# Reading a Nanobody Interface, One Mutant at a Time

The target is a DUF465 domain-containing protein from Shimwellia, and the binder is a nanobody, a single antibody domain of 118 residues. Both are numbered sequentially along the chains shown here.

Target sequence: MFPDLNHLIPELKDANPRFRALFTRHQNLDREITDLEYIDGRGPCDKDKVAAMKREKLKIKDELYQIMRHAARQPQH

Starting binder sequence: QVQLVESGGGLVRPGGSLRLSCAASGSSISGFALGWYRQAPGKQRELVARIYVIGVAYYADSVKGRFTISRDNAKNAVYLQMNSLKPEDTAVYYCNARDFGPPITDYWGQGTQVTVSS

The site lies mostly on target helices. It mixes acidic residues (E32, D35), basic ones (R25, R31, K49) and greasy ones (L36, I39, M53), with D46 in a nearby loop. The binder meets it mainly through its second variable loop, CDR2. There Y52 lies against E32, D35, L36 and M53, and its side chain hydrogen-bonds to D35 and to the backbone of L36. Binder R50 and, from CDR3, R98 both form salt bridges with D35, while framework K64 pairs with D46.

No measured affinities support anything below: structures and binding outcomes alike are computed predictions.

Each mutant is compared with the baseline, the best design so far. When two swaps arrive together, the result belongs to the pair.

## 1. Y52V/R98W

Y52 is the central CDR2 tyrosine just described, and R98 is the CDR3 arginine paired with target D35. Both are replaced, by valine and tryptophan.

Y52V/R98W is predicted to weaken binding to the target, by a wide margin, so the baseline stays as it was. The model finds no placement it trusts, so there are no new contacts to read. A likely reason is lost polarity: neither newcomer can form a salt bridge with D35, and valine cannot hydrogen-bond through its side chain.

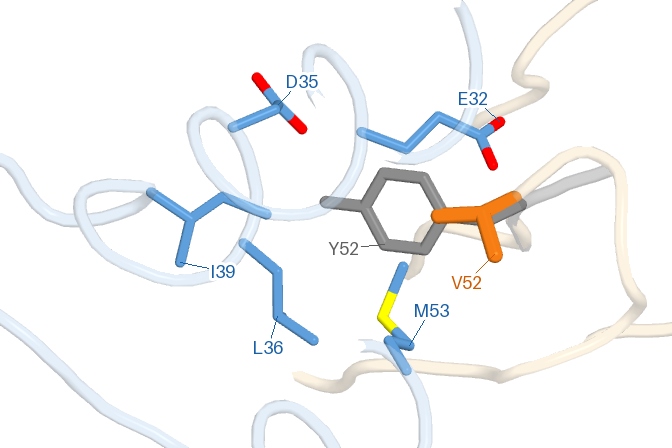
Y52V, with the old side chain in gray, the new one in orange and target residues E32, D35, L36, I39 and M53 in blue, the variant laid onto the earlier design's pose. These views use one predicted model apiece and draw its polar contacts as dashes; the text counts only contacts that most of the models share.

## 2. A33R/Y52E

A33, in CDR1, only grazes target E32. It becomes arginine, while Y52, with its packing and two side-chain hydrogen bonds, becomes glutamate.

Variant A33R/Y52E is annotated, by prediction, as affinity-lowering, and the baseline is kept. The binder settles in a different pose. E52 now forms a salt bridge with target R25 but sits near the like-charged E56, and R33 also lies close to R25, positive beside positive. Those like-charge pairs probably offset the new salt bridge.

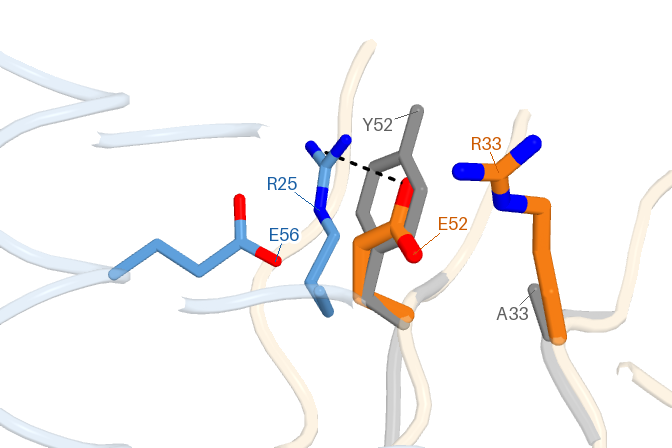
Y52E and A33R near target residues R25 and E56, with the old binder laid onto the new pose.

## 3. Y52R/V56A

Y52 is swapped again, this time for arginine. V56, further along CDR2, packs on target K49 and M53 and is trimmed to alanine.

Here Y52R/V56A is examined. Binding to the target is predicted to be greatly diminished by it, and the baseline does not move. No reliable pose emerges. Arginine could in principle pair with the acidic E32 or D35, so charge alone evidently does not rescue the mutant; the missing aromatic ring may matter more.

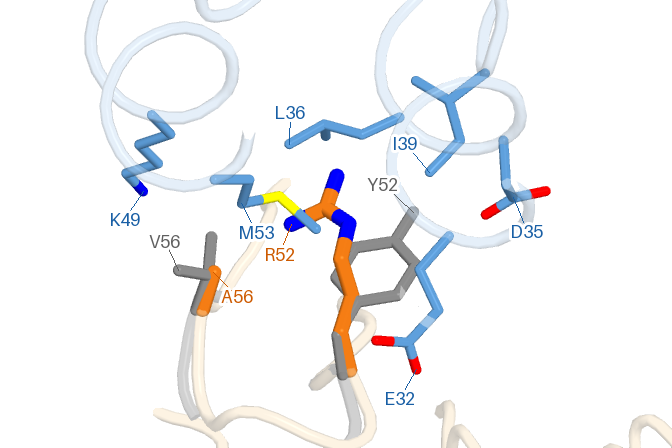
Y52R and V56A beside target residues E32, D35, L36, I39, K49 and M53, the variant laid onto the earlier design's pose.

## 4. G31Q/A33E

Both swaps fall in CDR1. G31 has no lasting contact with the target, and A33 touches E32 only lightly. They become glutamine and glutamate.

Introduce G31Q/A33E and what you get is a large predicted decline in binding; the baseline stands. The modelled complex is too uncertain to yield contacts. One plausible cause is charge, since E33 would bring a second negative group towards target E32.

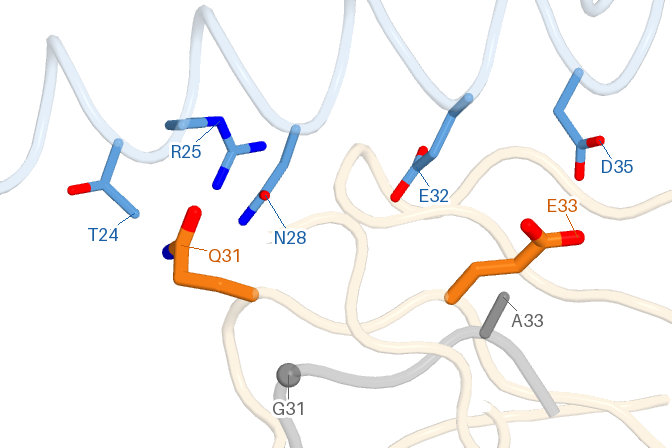
A33E and G31Q near target residues T24, R25, N28, E32 and D35.

## 5. G31L/R50H

G31, still without a steady partner, becomes leucine. R50, at the start of CDR2, gives up its salt bridge with target D35 and becomes histidine.

Judged against the baseline, the G31L/R50H variant's predicted hold on the target is much looser, and neither swap is kept. Again the model commits to no pose. Histidine is mostly uncharged at neutral pH, so it is probably a poorer partner for D35 than arginine.

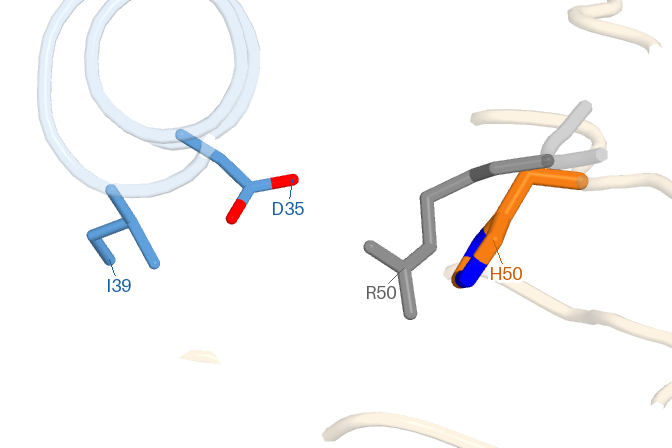
R50H facing target residues D35 and I39.

## 6. A33N/F100R

A33, the light neighbour of E32, becomes asparagine. F100, in CDR3, packs on target R31, E32 and D35, and becomes arginine.

The A33N/F100R variant's grip on the target is predicted to be far looser than before, so the baseline is unchanged. The new side chains cannot be placed with confidence. R100 would bring positive charge near R31, a possible cost, although the acids E32 and D35 are close too, so the explanation is tentative.

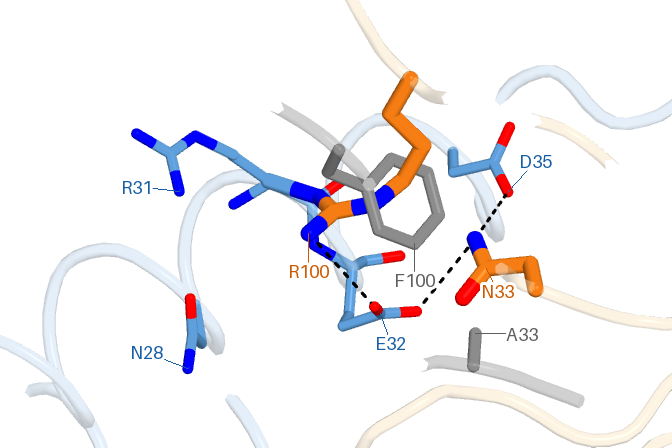
F100R and A33N near target residues N28, R31, E32 and D35.

## 7. Y58P/F100M

Y58, late in CDR2, packs on target L36 and I39 and becomes proline. F100, with its packing on R31, E32 and D35, becomes methionine.

Y58P/F100M is predicted to strengthen binding to the target. Both swaps are carried forward into a new baseline. M100 keeps all three of the phenylalanine's contacts, while P58 keeps only L36. Elsewhere, I54 gains packing and a backbone hydrogen bond with R25, and V53 reaches N28; Y52 loses M53, and A57 its backbone bond to K49. Proline's stiffness may help hold the loop in this arrangement, but the pair cannot be split.

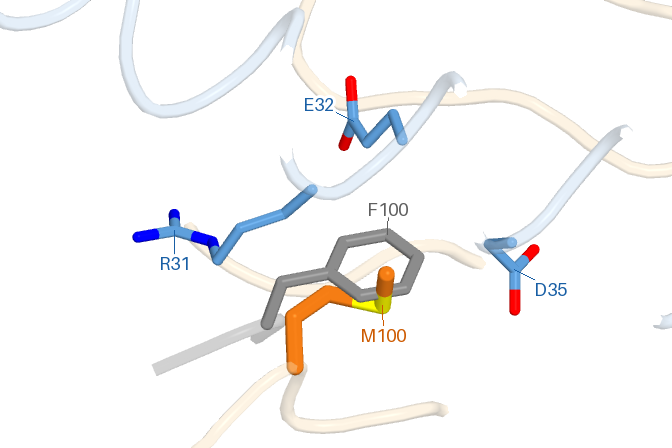
F100M against target residues R31, E32 and D35.

## 8. I54T/V56S

I54 now packs on target R25, N28, L29 and M53, and its backbone bonds to R25 and E32. It becomes threonine. V56, resting on K49 and M53, becomes serine.

Variant I54T/V56S is annotated, by prediction, as affinity-enhancing. Both swaps join Y58P and F100M in the baseline. T54 keeps the backbone bonds and most of the packing, giving up M53, and adds a side-chain hydrogen bond to E32. S56 keeps only M53. Nearby, P58 now reaches D46 and K49, and the backbone of Y59 bonds to D46, though Y52 loses L36 packing and V53 its packing on N28 and E32. Threonine's hydroxyl probably suits this polar patch better than a purely greasy chain.

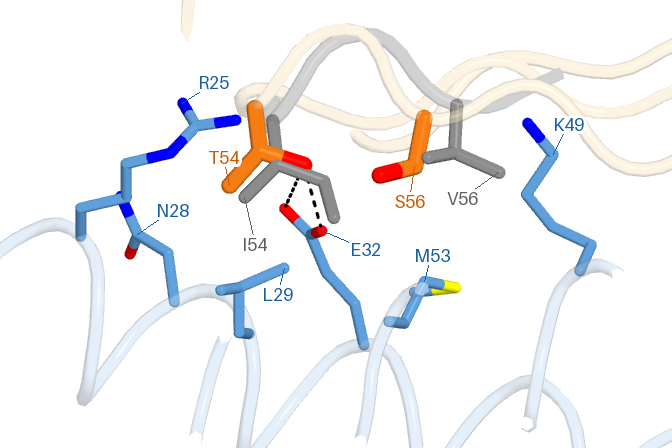
I54T and V56S among target residues R25, N28, L29, E32, K49 and M53.

## 9. Y52N/S56I

Y52 now packs on target E32, D35 and M53, with its side-chain hydrogen bonds to D35 and the L36 backbone intact. It becomes asparagine. S56, which packs on M53, becomes isoleucine.

Here Y52N/S56I is examined. Binding to the target is predicted to be strongly diminished by it, and the baseline is retained. No dependable pose results. Asparagine is polar but much smaller than tyrosine and has no ring, so it probably cannot fill the same space.

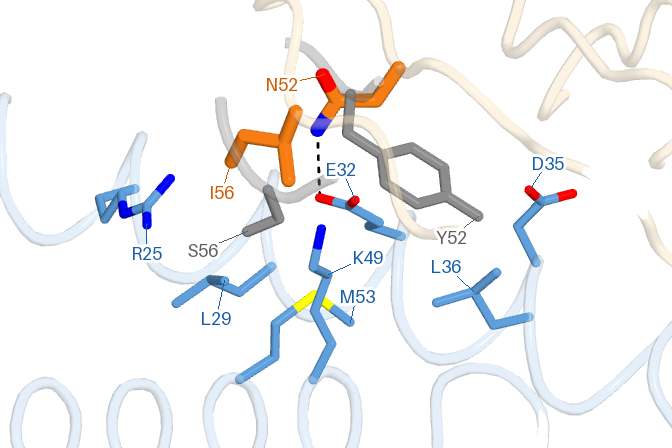
Y52N and S56I near target residues R25, L29, E32, D35, L36, K49 and M53.

## 10. S56V/P58Y

These two swaps restore the starting residues. S56, on target M53, returns to valine; P58, on L36, D46 and K49, returns to tyrosine.

Introduce S56V/P58Y and what you get is a steep predicted decline in binding, so serine and proline stay. V56 regains K49, and Y58 packs on L36, I39 and C45. Yet the backbone bonds from T54 to R25 and from Y59 to D46 disappear, as does R50's packing on I39. Extra greasy contact probably does not repay those polar losses.

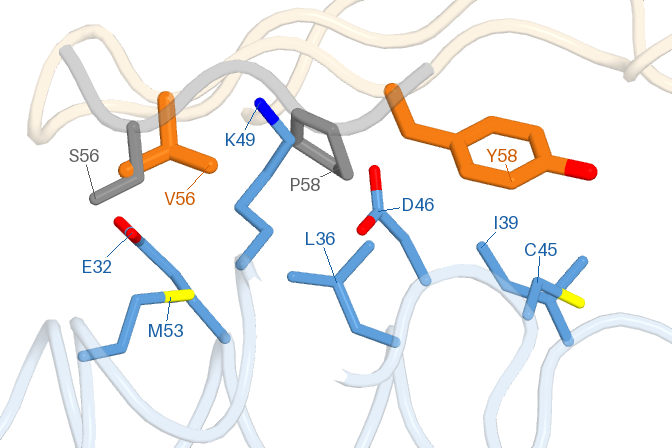
P58Y and S56V near target residues E32, L36, I39, C45, D46, K49 and M53.

## 11. R50E/P58V

R50 pairs with target D35 and also packs on I39; it becomes glutamate. P58, touching L36, D46 and K49, becomes valine.

Judged against the baseline, the R50E/P58V variant's predicted hold on the target is far looser, and the baseline persists. The model offers no usable pose. The charge reversal is the plainest suspect: E50 would set a negative group against D35 where an opposite charge had been.

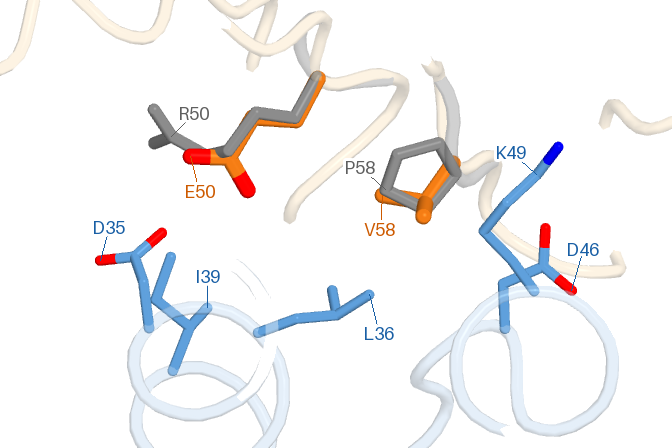
P58V and R50E near target residues D35, L36, I39, D46 and K49, the variant laid onto the earlier design's pose.

## 12. Y52L/S56Q

Y52, with its packing and paired hydrogen bonds, becomes leucine. S56, on target M53, becomes glutamine.

The Y52L/S56Q variant's grip on the target is predicted to be much looser than before, and the baseline holds. Contacts cannot be assigned with confidence. Leucine is greasy enough for M53 but cannot make the tyrosine's side-chain hydrogen bonds, a likely part of the loss.

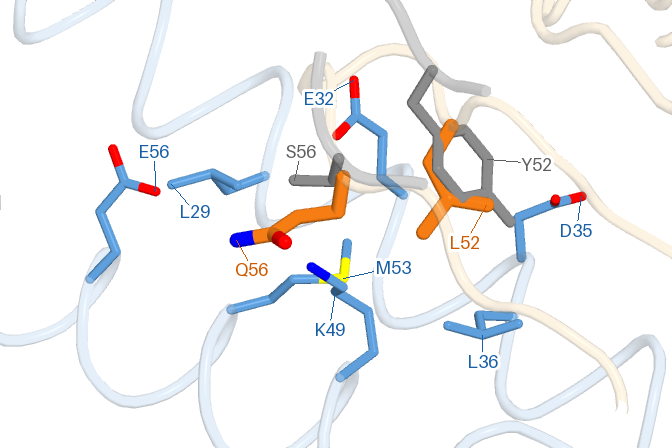
Y52L and S56Q near target residues L29, E32, D35, L36, K49, M53 and E56, the variant laid onto the earlier design's pose.

## 13. V53W/P58H

V53 contributes a backbone hydrogen bond to target E32 and becomes tryptophan. P58, on L36, D46 and K49, becomes histidine.

V53W/P58H is predicted to weaken binding to the target, and the baseline remains. W53 does find partners, with a hydrogen bond to N28 and packing on R31 and E32, while H58 keeps L36 and K49. The cost shows next door: T54 loses its backbone bond to R25 and its packing on R25 and L29. The bulky tryptophan may be crowding its neighbour.

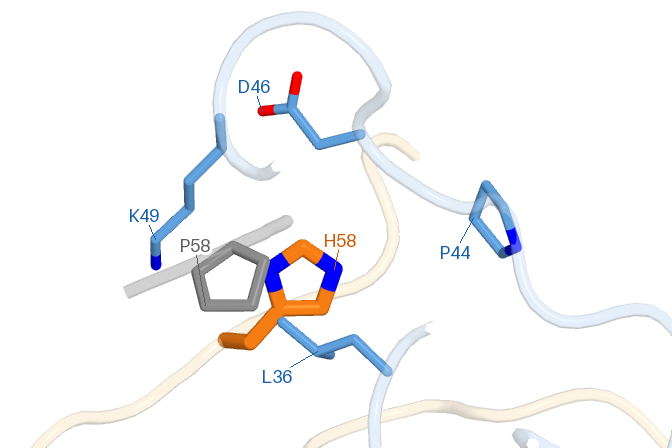
P58H near target residues L36, P44, D46 and K49.

## 14. Y52N/M100R

Y52 becomes asparagine once more, now alongside a CDR3 swap. M100, which packs on target R31 and D35, becomes arginine.

Variant Y52N/M100R is annotated, by prediction, as strongly affinity-lowering, leaving the baseline in place. There is no trustworthy pose. As before, asparagine lacks the tyrosine's size and ring, which probably contributes, though the share due to R100 is unknown.

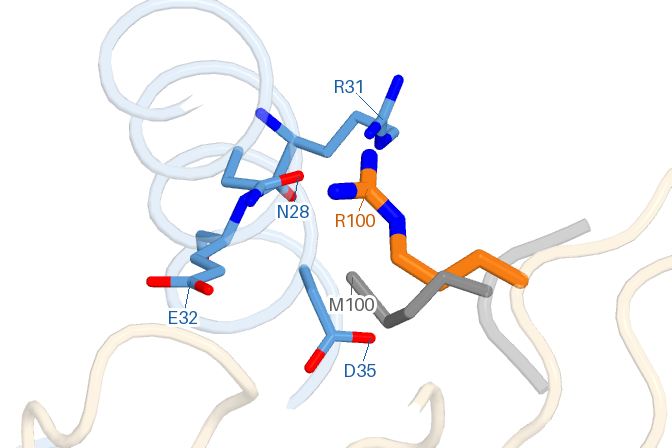
M100R near target residues N28, R31, E32 and D35, the variant laid onto the earlier design's pose.

## 15. T54I/P58Y

Two starting residues return. T54, with its side-chain bond to target E32, backbone bonds to R25 and E32, and packing on R25, N28, L29 and E32, becomes isoleucine. P58 becomes tyrosine.

Here T54I/P58Y is examined. Binding to the target is predicted to be heavily diminished by it, so threonine and proline remain. I54 keeps its packing and adds M53, and Y58 gains I39 and C45. However, the threonine's side-chain bond is gone, and so are the backbone bond to R25 and K64's salt bridge with D46. Lost polar contacts are again the likelier explanation.

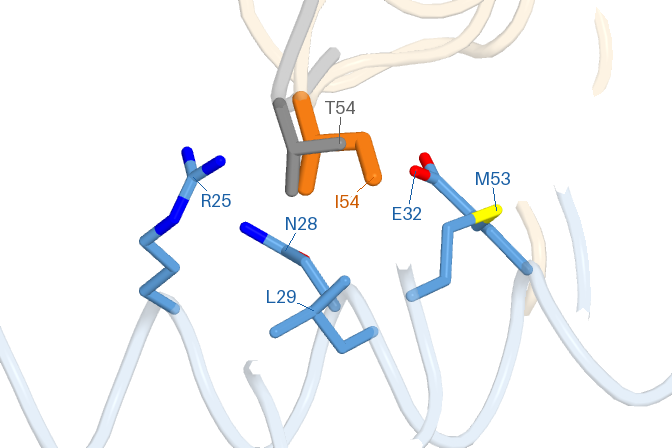
T54I among target residues R25, N28, L29, E32 and M53.

## 16. A57N/P58I

A57 sits lightly against target D46 and K49 and becomes asparagine. P58, on L36, D46 and K49, becomes isoleucine.

Introduce A57N/P58I and what you get is a large predicted decline in binding; the baseline is untouched. I58 keeps all three of the proline's contacts, N57 still brushes K49, and Y52 even regains L36. Only R50's packing on I39 is lost. These contacts do not account for so large a drop.

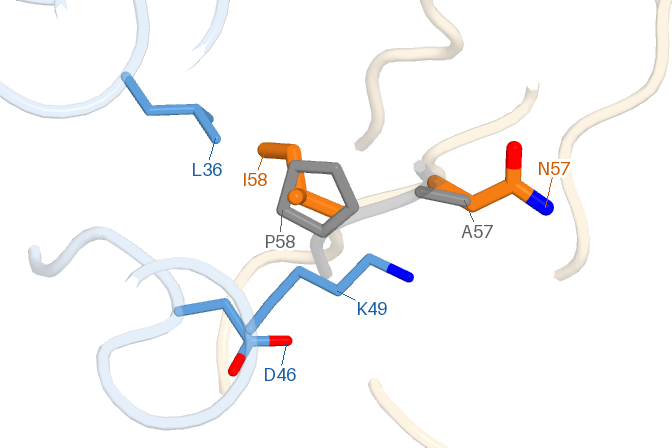
P58I and A57N near target residues L36, D46 and K49.

## 17. Y52M/M100L

Y52, holding E32, D35, M53 and the L36 backbone, becomes methionine. M100, on target R31 and D35, becomes leucine.

Judged against the baseline, the Y52M/M100L variant's predicted hold on the target is far looser, and neither swap is adopted. The pose is unresolved. Methionine is long and greasy but has neither ring nor hydroxyl, so it probably cannot stand in for tyrosine. Leucine's own effect stays hidden.

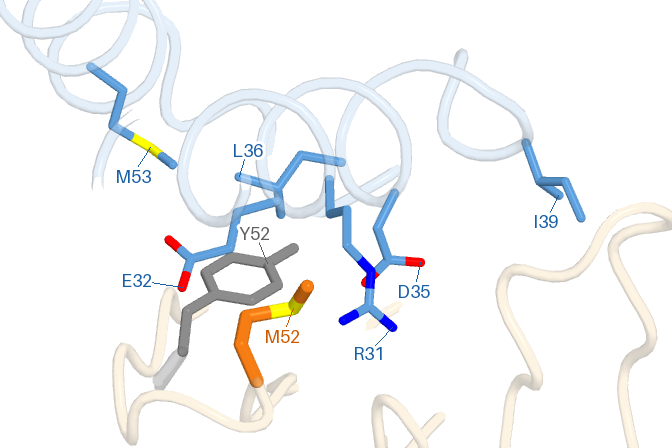
Y52M near target residues R31, E32, D35, L36, I39 and M53.

## 18. R50Y/A57V

R50, paired with target D35 and packed on I39, becomes tyrosine. A57, grazing D46 and K49, becomes valine.

The R50Y/A57V variant's grip on the target is predicted to be much looser than before, and the baseline carries on. No pose can be relied upon. Tyrosine could still pack on I39, but it has no positive charge to offer D35, which is a reasonable explanation.

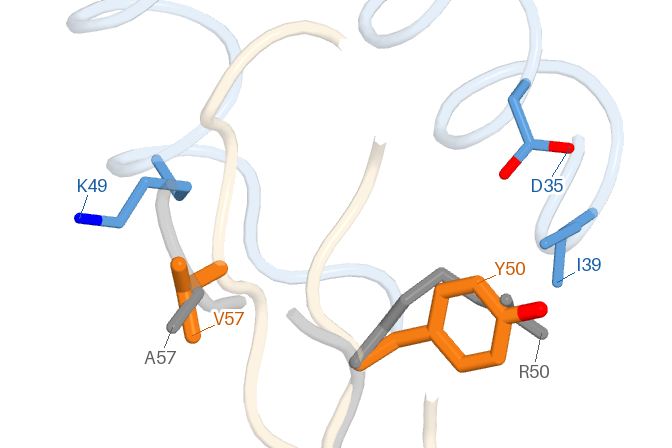
R50Y and A57V near target residues D35, I39 and K49, the variant laid onto the earlier design's pose.

## 19. Y52S/S56T

Y52, with the same packing and hydrogen bonds, becomes serine. S56, on target M53, becomes threonine.

Y52S/S56T is predicted to weaken binding to the target, again severely, and the baseline is unchanged. The model gives no firm placement. Serine keeps a hydroxyl but loses the ring and the reach, so a hydroxyl alone is probably not enough.

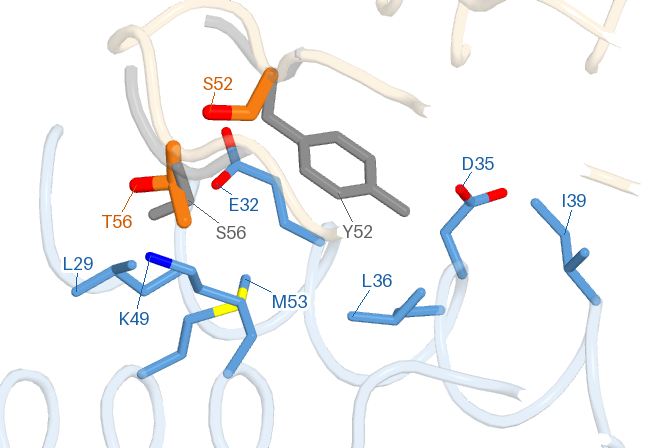
Y52S and S56T near target residues L29, E32, D35, L36, I39, K49 and M53, the variant laid onto the earlier design's pose.

## The Best Design

The best design overall is the baseline set by I54T/V56S. It carries I54T, V56S, Y58P and F100M, and is predicted to bind far better than the starting design, through an interface modelled with moderate confidence.

Final binder sequence: QVQLVESGGGLVRPGGSLRLSCAASGSSISGFALGWYRQAPGKQRELVARIYVTGSAPYADSVKGRFTISRDNAKNAVYLQMNSLKPEDTAVYYCNARDMGPPITDYWGQGTQVTVSS

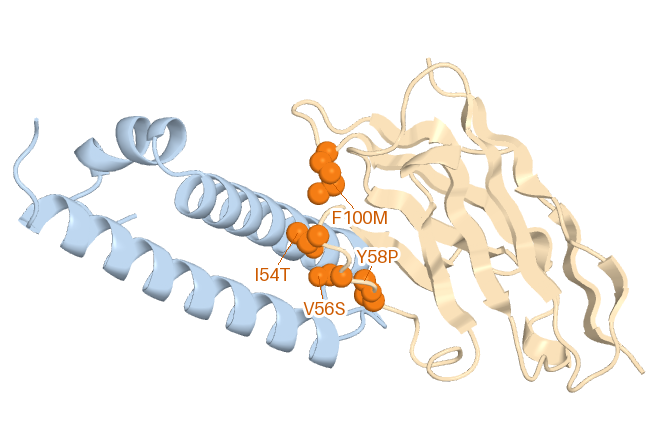
The whole final complex, with the target in pale blue, the binder in pale orange and the side chains that differ from the start as orange spheres.

## What This Target Wants from a Binder

The predictions favor a CDR2 centred on Y52. Every replacement tried there fared worse, whether greasy, charged or small and polar, and none combined an aromatic ring with a hydroxyl. Each came with a second swap, so the case is strong but not isolated.

Around it, D35 calls for positive charge. Histidine, glutamate and tyrosine at position 50 all accompanied large predicted losses, and so did the one swap of R98. K64 plausibly does a similar job opposite D46.

Position 54 favors a small side chain with a hydroxyl, which can meet E32 while packing beside R25 and N28. Position 58 favors proline: tyrosine, valine, histidine and isoleucine all appeared in weaker mutants. Serine is the best residue seen at 56, though its separate contribution is unknown. At 100, methionine suits the surface by R31 and D35, arginine appears only in losing pairs, and leucine remains unsettled.

What to avoid follows from this. Keep negative charge away from E32 and D35, and do not count greasy contact as a gain if it costs polar bonds. Treat G31, A33, V53 and A57 with caution as well: they touch the target little through their side chains, yet every pair that enlarged one of them was predicted to bind less well.